# Minibinder variants against lactoylglutathione lyase

The target is lactoylglutathione lyase (LglU) from Euryarchaeota.

Target sequence: MKVKYVTIIVDDMDKSAEFYTKVLGFEVEEVFDLPGGKIVLLGNGNETGFELIQNSTFKTGFYSVGLDVEDIHEELENFRKNNVEIAMEATRISVGMMARVIDPNGVNIVLIQHDEKE

Starting binder sequence: GLLGLLEGFIKFAEELKTAARKYGKNDKEYKNLVNFVNIMVQDVKDKVKELGKDSKEAQAKLRDFIADAIFKILQYIANSKQ

All structures and binding effects described here are computed, and only experiments could confirm them.

## F12Y

What does adding a hydroxyl to the binder's Phe12, in helix 1, do?

F12Y is predicted to improve binding and becomes the incumbent, the design on which further mutations are made. The ring moves from the target's Gly36 to neighboring Pro35, whose cyclic side chain may offer it a better surface.

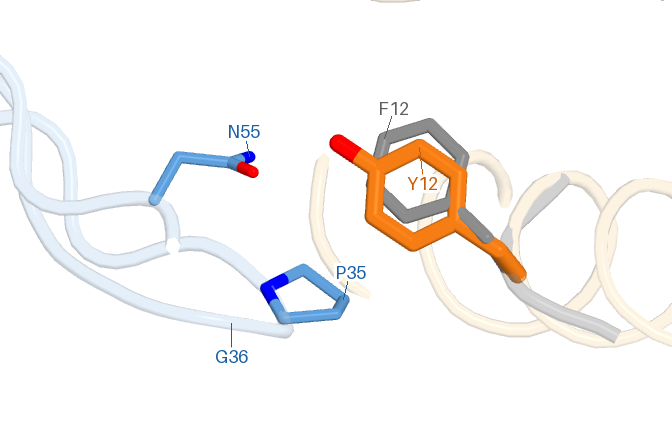
F12Y is shown near Pro35, Gly36 and Asn55, with the old side chain gray, the new one orange and target residues blue. Here and below, any dashes link polar atoms that lie close in one sampled model; a bond that most other predictions lack is treated as absent in the text.

## I77N

How does asparagine fare in place of the binder's Ile77, in helix 3?

I77N ranks far lower. Isoleucine lies against the target's Phe32 and Leu34, whereas asparagine reaches only Leu34, and the binder's Tyr23 also loses its hold on that strand. A polar amide probably suits this hydrophobic patch poorly.

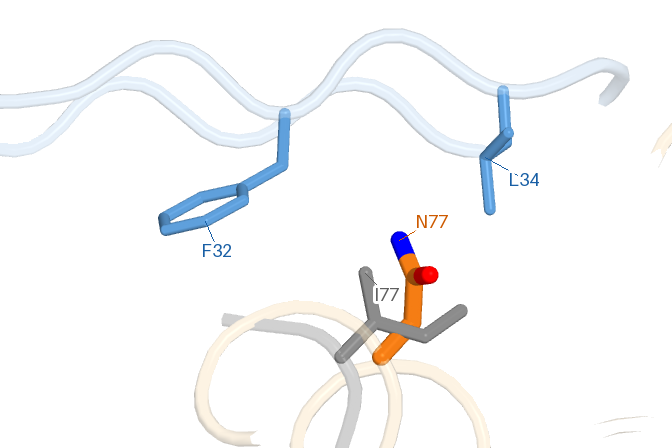
I77N is shown with the target's Phe32 and Leu34.

## F71I

What follows when the binder's Phe71, in helix 3, becomes isoleucine?

F71I is a poorer predicted binder. Isoleucine keeps the target's Phe58 and Tyr63 and adds Ile9, but gives up Met98 and Val110. The binder shifts, breaking the salt bridge from its Asp68 to the target's Arg100. The site seems to need the ring's size and shape.

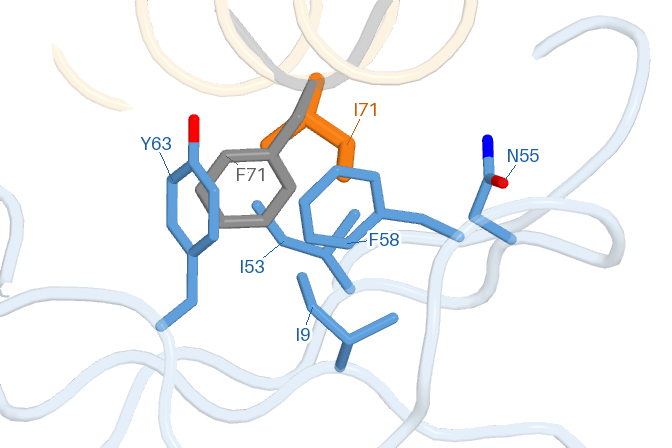
F71I is shown with the target's Ile9, Ile53, Asn55, Phe58 and Tyr63, the old binder overlaid on the new pose.

## L33F

How does phenylalanine compare with the binder's Leu33, in helix 2?

The calculation favors L33F, and it is carried forward. Neither side chain touches the target steadily, but the binder's Tyr12 gains hydrogen bonds to the target's Asn55 and Pro35 backbone. The effect may be indirect, through the binder's own packing.

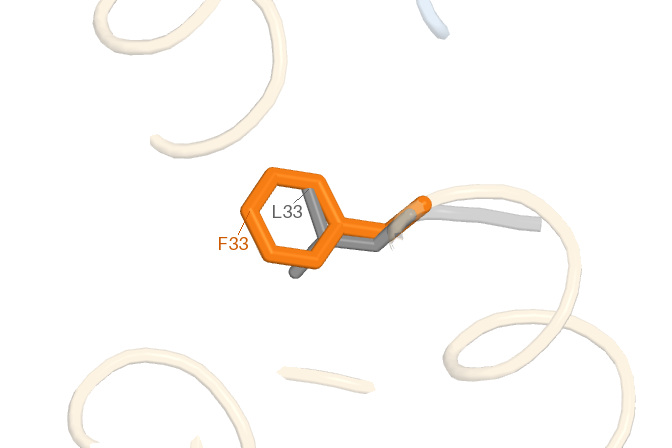
L33F is shown with no target residue close enough to draw.

## Y23Q/F36V/Q75E

What happens when Y23Q, F36V and Q75E alter one position in each helix?

This candidate is predicted to bind more weakly. Gln23 keeps tyrosine's hydrogen bond to the target's Asp33 backbone but loses Phe32 and Leu34. Val36 falls short of the target's Arg92 and Ile93, which phenylalanine reaches. Glu75 replaces a hydrogen bond to the target's Glu51 with a clash of negative charges. Any of the three could contribute.

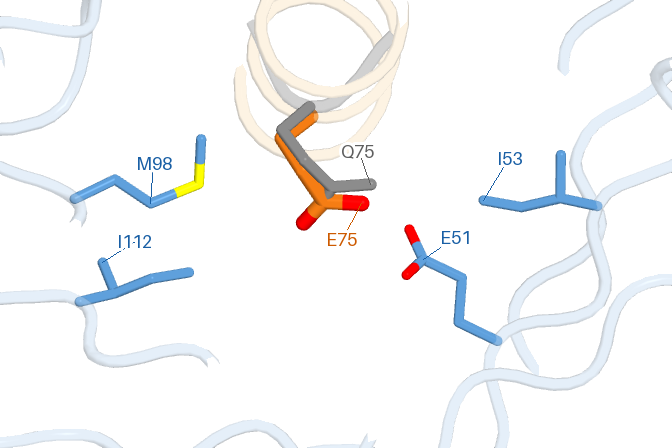
Q75E is shown with the target's Glu51, Ile53, Met98 and Ile112.

## I70S

What is the effect of serine in place of the binder's Ile70, in helix 3?

I70S is predicted to impair binding. Isoleucine rests on the target's loop residues Thr57 and Phe58, while serine makes no lasting contact, probably because it is too short and polar to cover them.

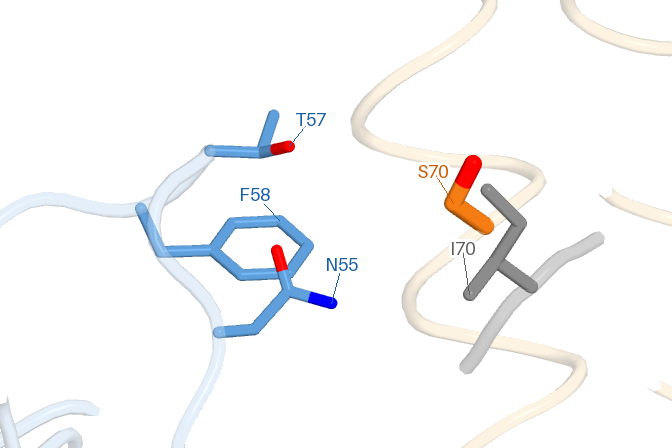
I70S is shown with the target's Asn55, Thr57 and Phe58.

## L74S

And serine one turn along, at the binder's Leu74?

L74S is strongly disfavored by the calculation. Leucine sits against the target's Ile39, whereas serine only grazes Ile39 and Ile53, likely leaving a hydrophobic space unfilled. The binder's Tyr12 also loses the target's Pro35 and Asn55.

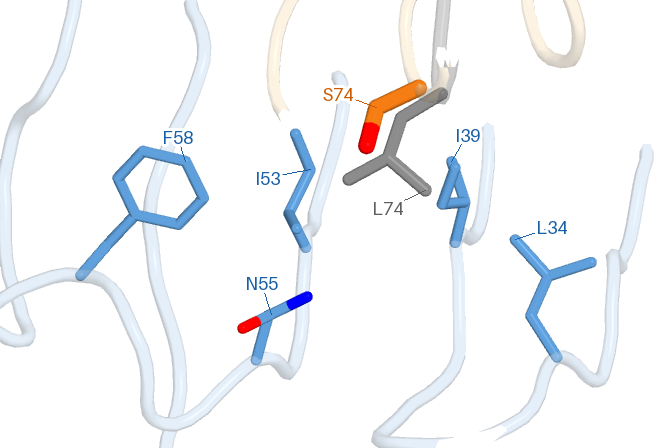
L74S is shown with the target's Leu34, Ile39, Ile53, Asn55 and Phe58.

## L16I

What comes of exchanging the binder's Leu16, in helix 1, for isoleucine?

L16I ranks about level with the incumbent and is not kept. Both isomers touch the target's Pro35. The binder's Tyr12 loses its hydrogen bonds to the target, which suggests they contribute little.

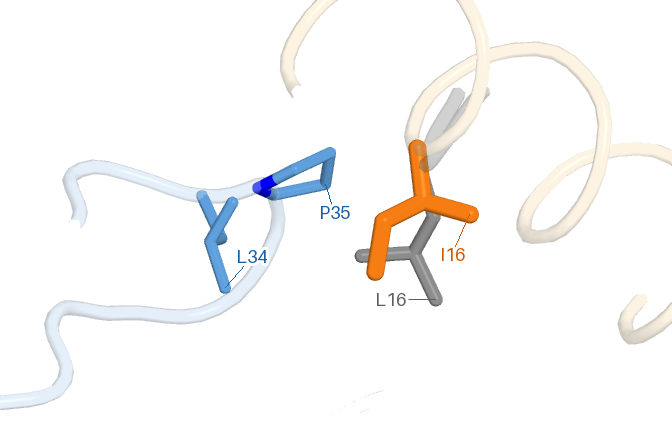
L16I is shown with the target's Leu34 and Pro35.

## I70W

How does tryptophan fare at the binder's position 70?

I70W leaves predicted binding essentially unchanged, so isoleucine stays. Tryptophan still covers the target's Thr57 and Phe58 and adds a hydrogen bond to Thr57, while the binder's Tyr12 loses its hydrogen bonds. Together with the serine result, this suggests that covering the loop matters but extra bulk brings no net gain.

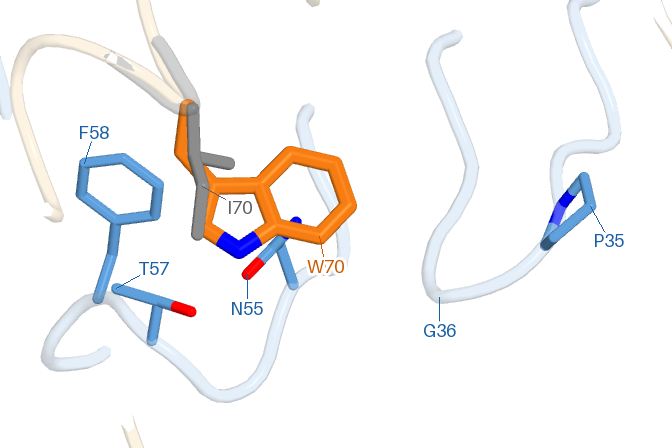
I70W is shown with the target's Pro35, Gly36, Asn55, Thr57 and Phe58.

## S80Y

What does tyrosine do in place of the binder's Ser80, late in helix 3?

S80Y ranks about the same and is set aside. Serine only brushes the target's Phe32 and Ser94, and tyrosine only brushes Ser94, so the ring apparently finds little to grip.

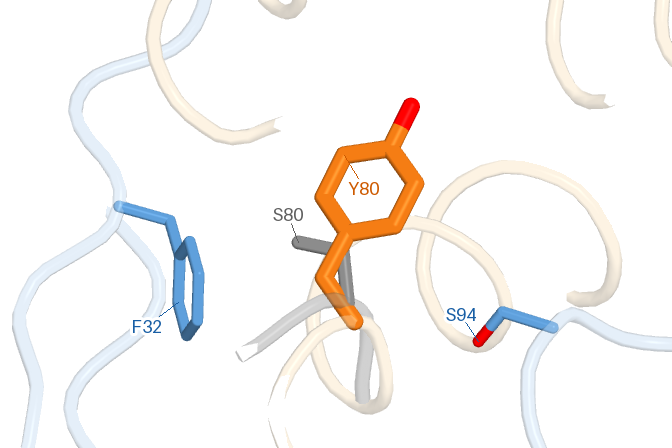
S80Y is shown with the target's Phe32 and Ser94.

## K72D

What happens when aspartate reverses the charge of the binder's Lys72, in helix 3?

K72D is predicted to bind more tightly and becomes the incumbent. Lysine lies along the target's Met88, Thr91 and Met98. Aspartate keeps only Met88 of these but forms a salt bridge with the target's Arg100. A negative charge probably suits that arginine's surroundings better than a positive one.

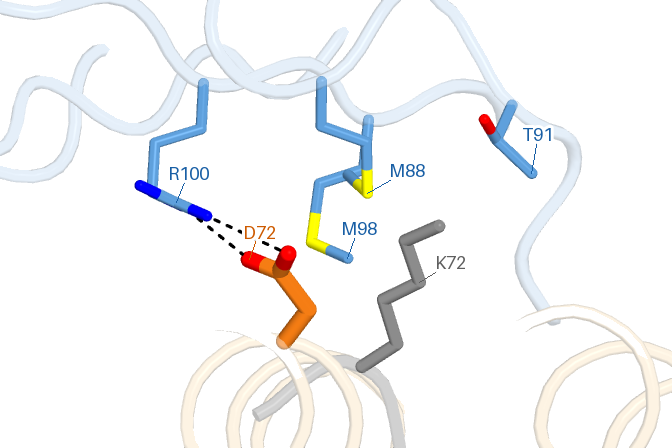
K72D is shown with the target's Met88, Thr91, Met98 and Arg100.

## Y23V/I70T/D72Q

How does Y23V in helix 1 fare alongside I70T and D72Q in helix 3?

The combination ranks lower. Val23 loses tyrosine's contacts with the target's Phe32, Asp33 and Leu34, while Thr70 still meets the target's Phe58. Gln72 hydrogen-bonds to the target's Arg100 but cannot form the salt bridge. The missing ring and charge are plausible causes, though neither is isolated.

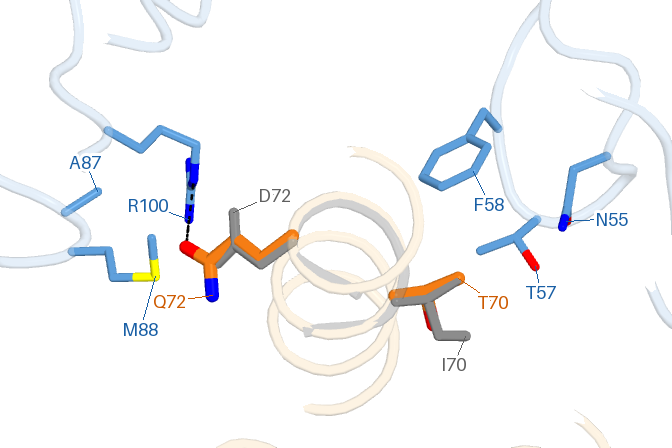
D72Q and I70T are shown with the target's Asn55, Thr57, Phe58, Ala87, Met88 and Arg100.

## Y12F/F71N/L74M

What results from combining Y12F in helix 1 with F71N and L74M in helix 3?

This candidate is a much poorer predicted binder. Phe12 lacks the hydrogen-bonding hydroxyl and only skims the target's Pro35 and Gly36. Asn71 keeps the target's Tyr63 and hydrogen-bonds to Asn55, but loses Phe58, Ser64, Arg100 and Val110. Met74 keeps the target's Ile39 and trades Phe58 for Leu34 and Ile53. A cost from removing the Phe71 ring would agree with F71I, but its share is unknown.

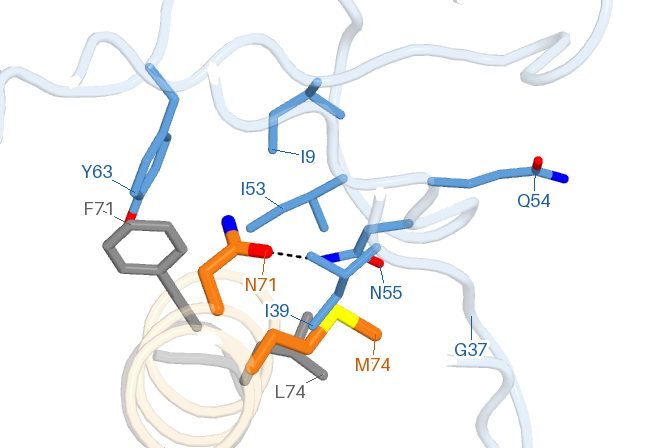
F71N and L74M are shown with the target's Ile9, Gly37, Ile39, Ile53, Gln54, Asn55 and Tyr63.

## A78S

What does adding a hydroxyl to the binder's Ala78, in helix 3, do?

A78S makes no clear difference to the ranking, and alanine remains. Serine preserves the contact with the target's Ile39 and adds a hydrogen bond to Glu51, which may only repay the cost of stripping water from the hydroxyl.

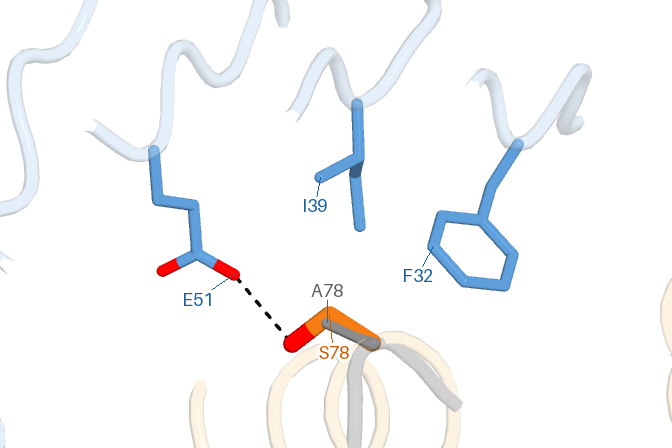
A78S is shown with the target's Phe32, Ile39 and Glu51.

## Y76E

How does glutamate compare with the binder's Tyr76, in helix 3?

Y76E roughly ties with the incumbent and is not adopted. Both residues touch the target's Ile93, and glutamate adds hydrogen bonds to the side chain and backbone of Ser94. The ring appears replaceable here.

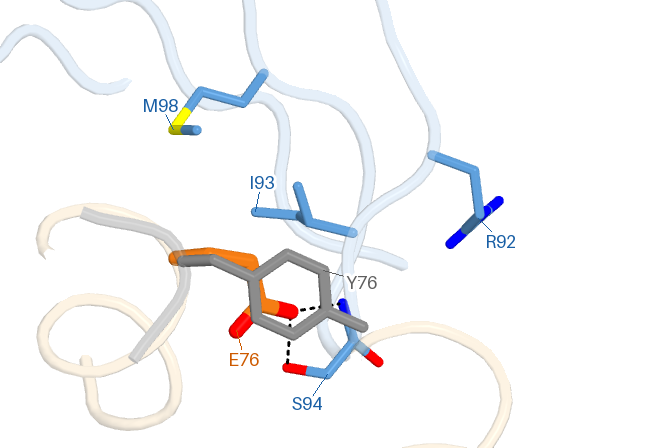
Y76E is shown with the target's Arg92, Ile93, Ser94 and Met98.

## G24I/Y76A/Q82R

What happens when the loop mutations G24I and Q82R accompany Y76A in helix 3?

This candidate ranks higher, and all three mutations are kept. Ile24 reaches the target's Ser94, where glycine has no stable contact, and Ala76 still touches the target's Ile93. Arg82 rests on the target's Tyr5 in place of a backbone hydrogen bond to His114. Binder helix 2 also gains contacts with the target's Arg92, Ile93 and Ser94, perhaps because alanine makes room, but no single mutation can be credited.

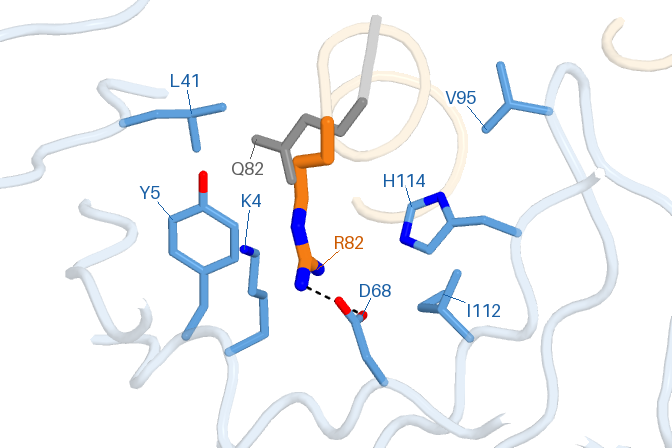
Q82R is shown with the target's Lys4, Tyr5, Leu41, Asp68, Val95, Ile112 and His114.

## F12Y/G24I/L33F/K72D/Y76A/Q82R

The best design overall carries these six mutations. It ranks far above the start, and its interface is predicted with confidence.

Final binder sequence: GLLGLLEGFIKYAEELKTAARKYIKNDKEYKNFVNFVNIMVQDVKDKVKELGKDSKEAQAKLRDFIADAIFDILQAIANSKR

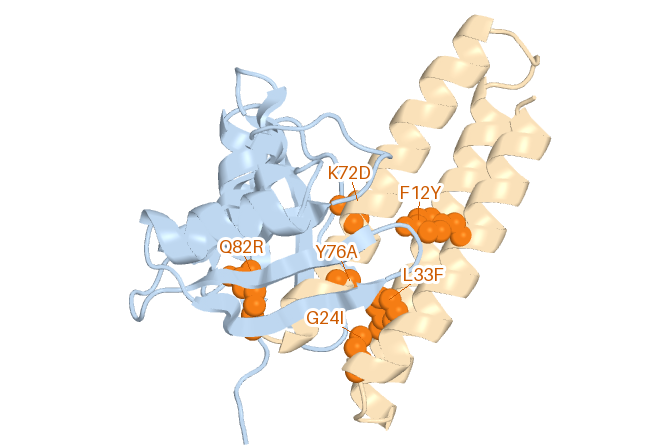
The final complex is shown with the target pale blue, the binder pale orange and the side chains that differ from the start as orange spheres.

## What this target wants from a binder

The predictions favor a hydrophobic face on binder helix 3. It needs an aromatic ring at 71 for the target's Phe58, Tyr63 and Val110, and sizable nonpolar side chains at 70, 74 and 77 for the target's Phe58, Ile39 and Phe32/Leu34, respectively. Beside this face, aspartate is preferred to lysine at 72, opposite the target's Arg100.

Elsewhere on the binder, the calculation favors Tyr12 against the target's Pro35, and Phe33 despite its lack of steady target contact. The binder's Tyr23, Phe36 and Gln75, like its Ile24, Ala76 and Arg82, have support only from combined mutations.

The predictions argue most strongly against small polar residues at binder positions 74 and 77, and also against serine at 70 or removing the ring at 71. A negative charge beside the target's Glu51 is probably best avoided too. Extra hydrogen bonds from binder positions 70, 76 or 78 bring no clear predicted gain.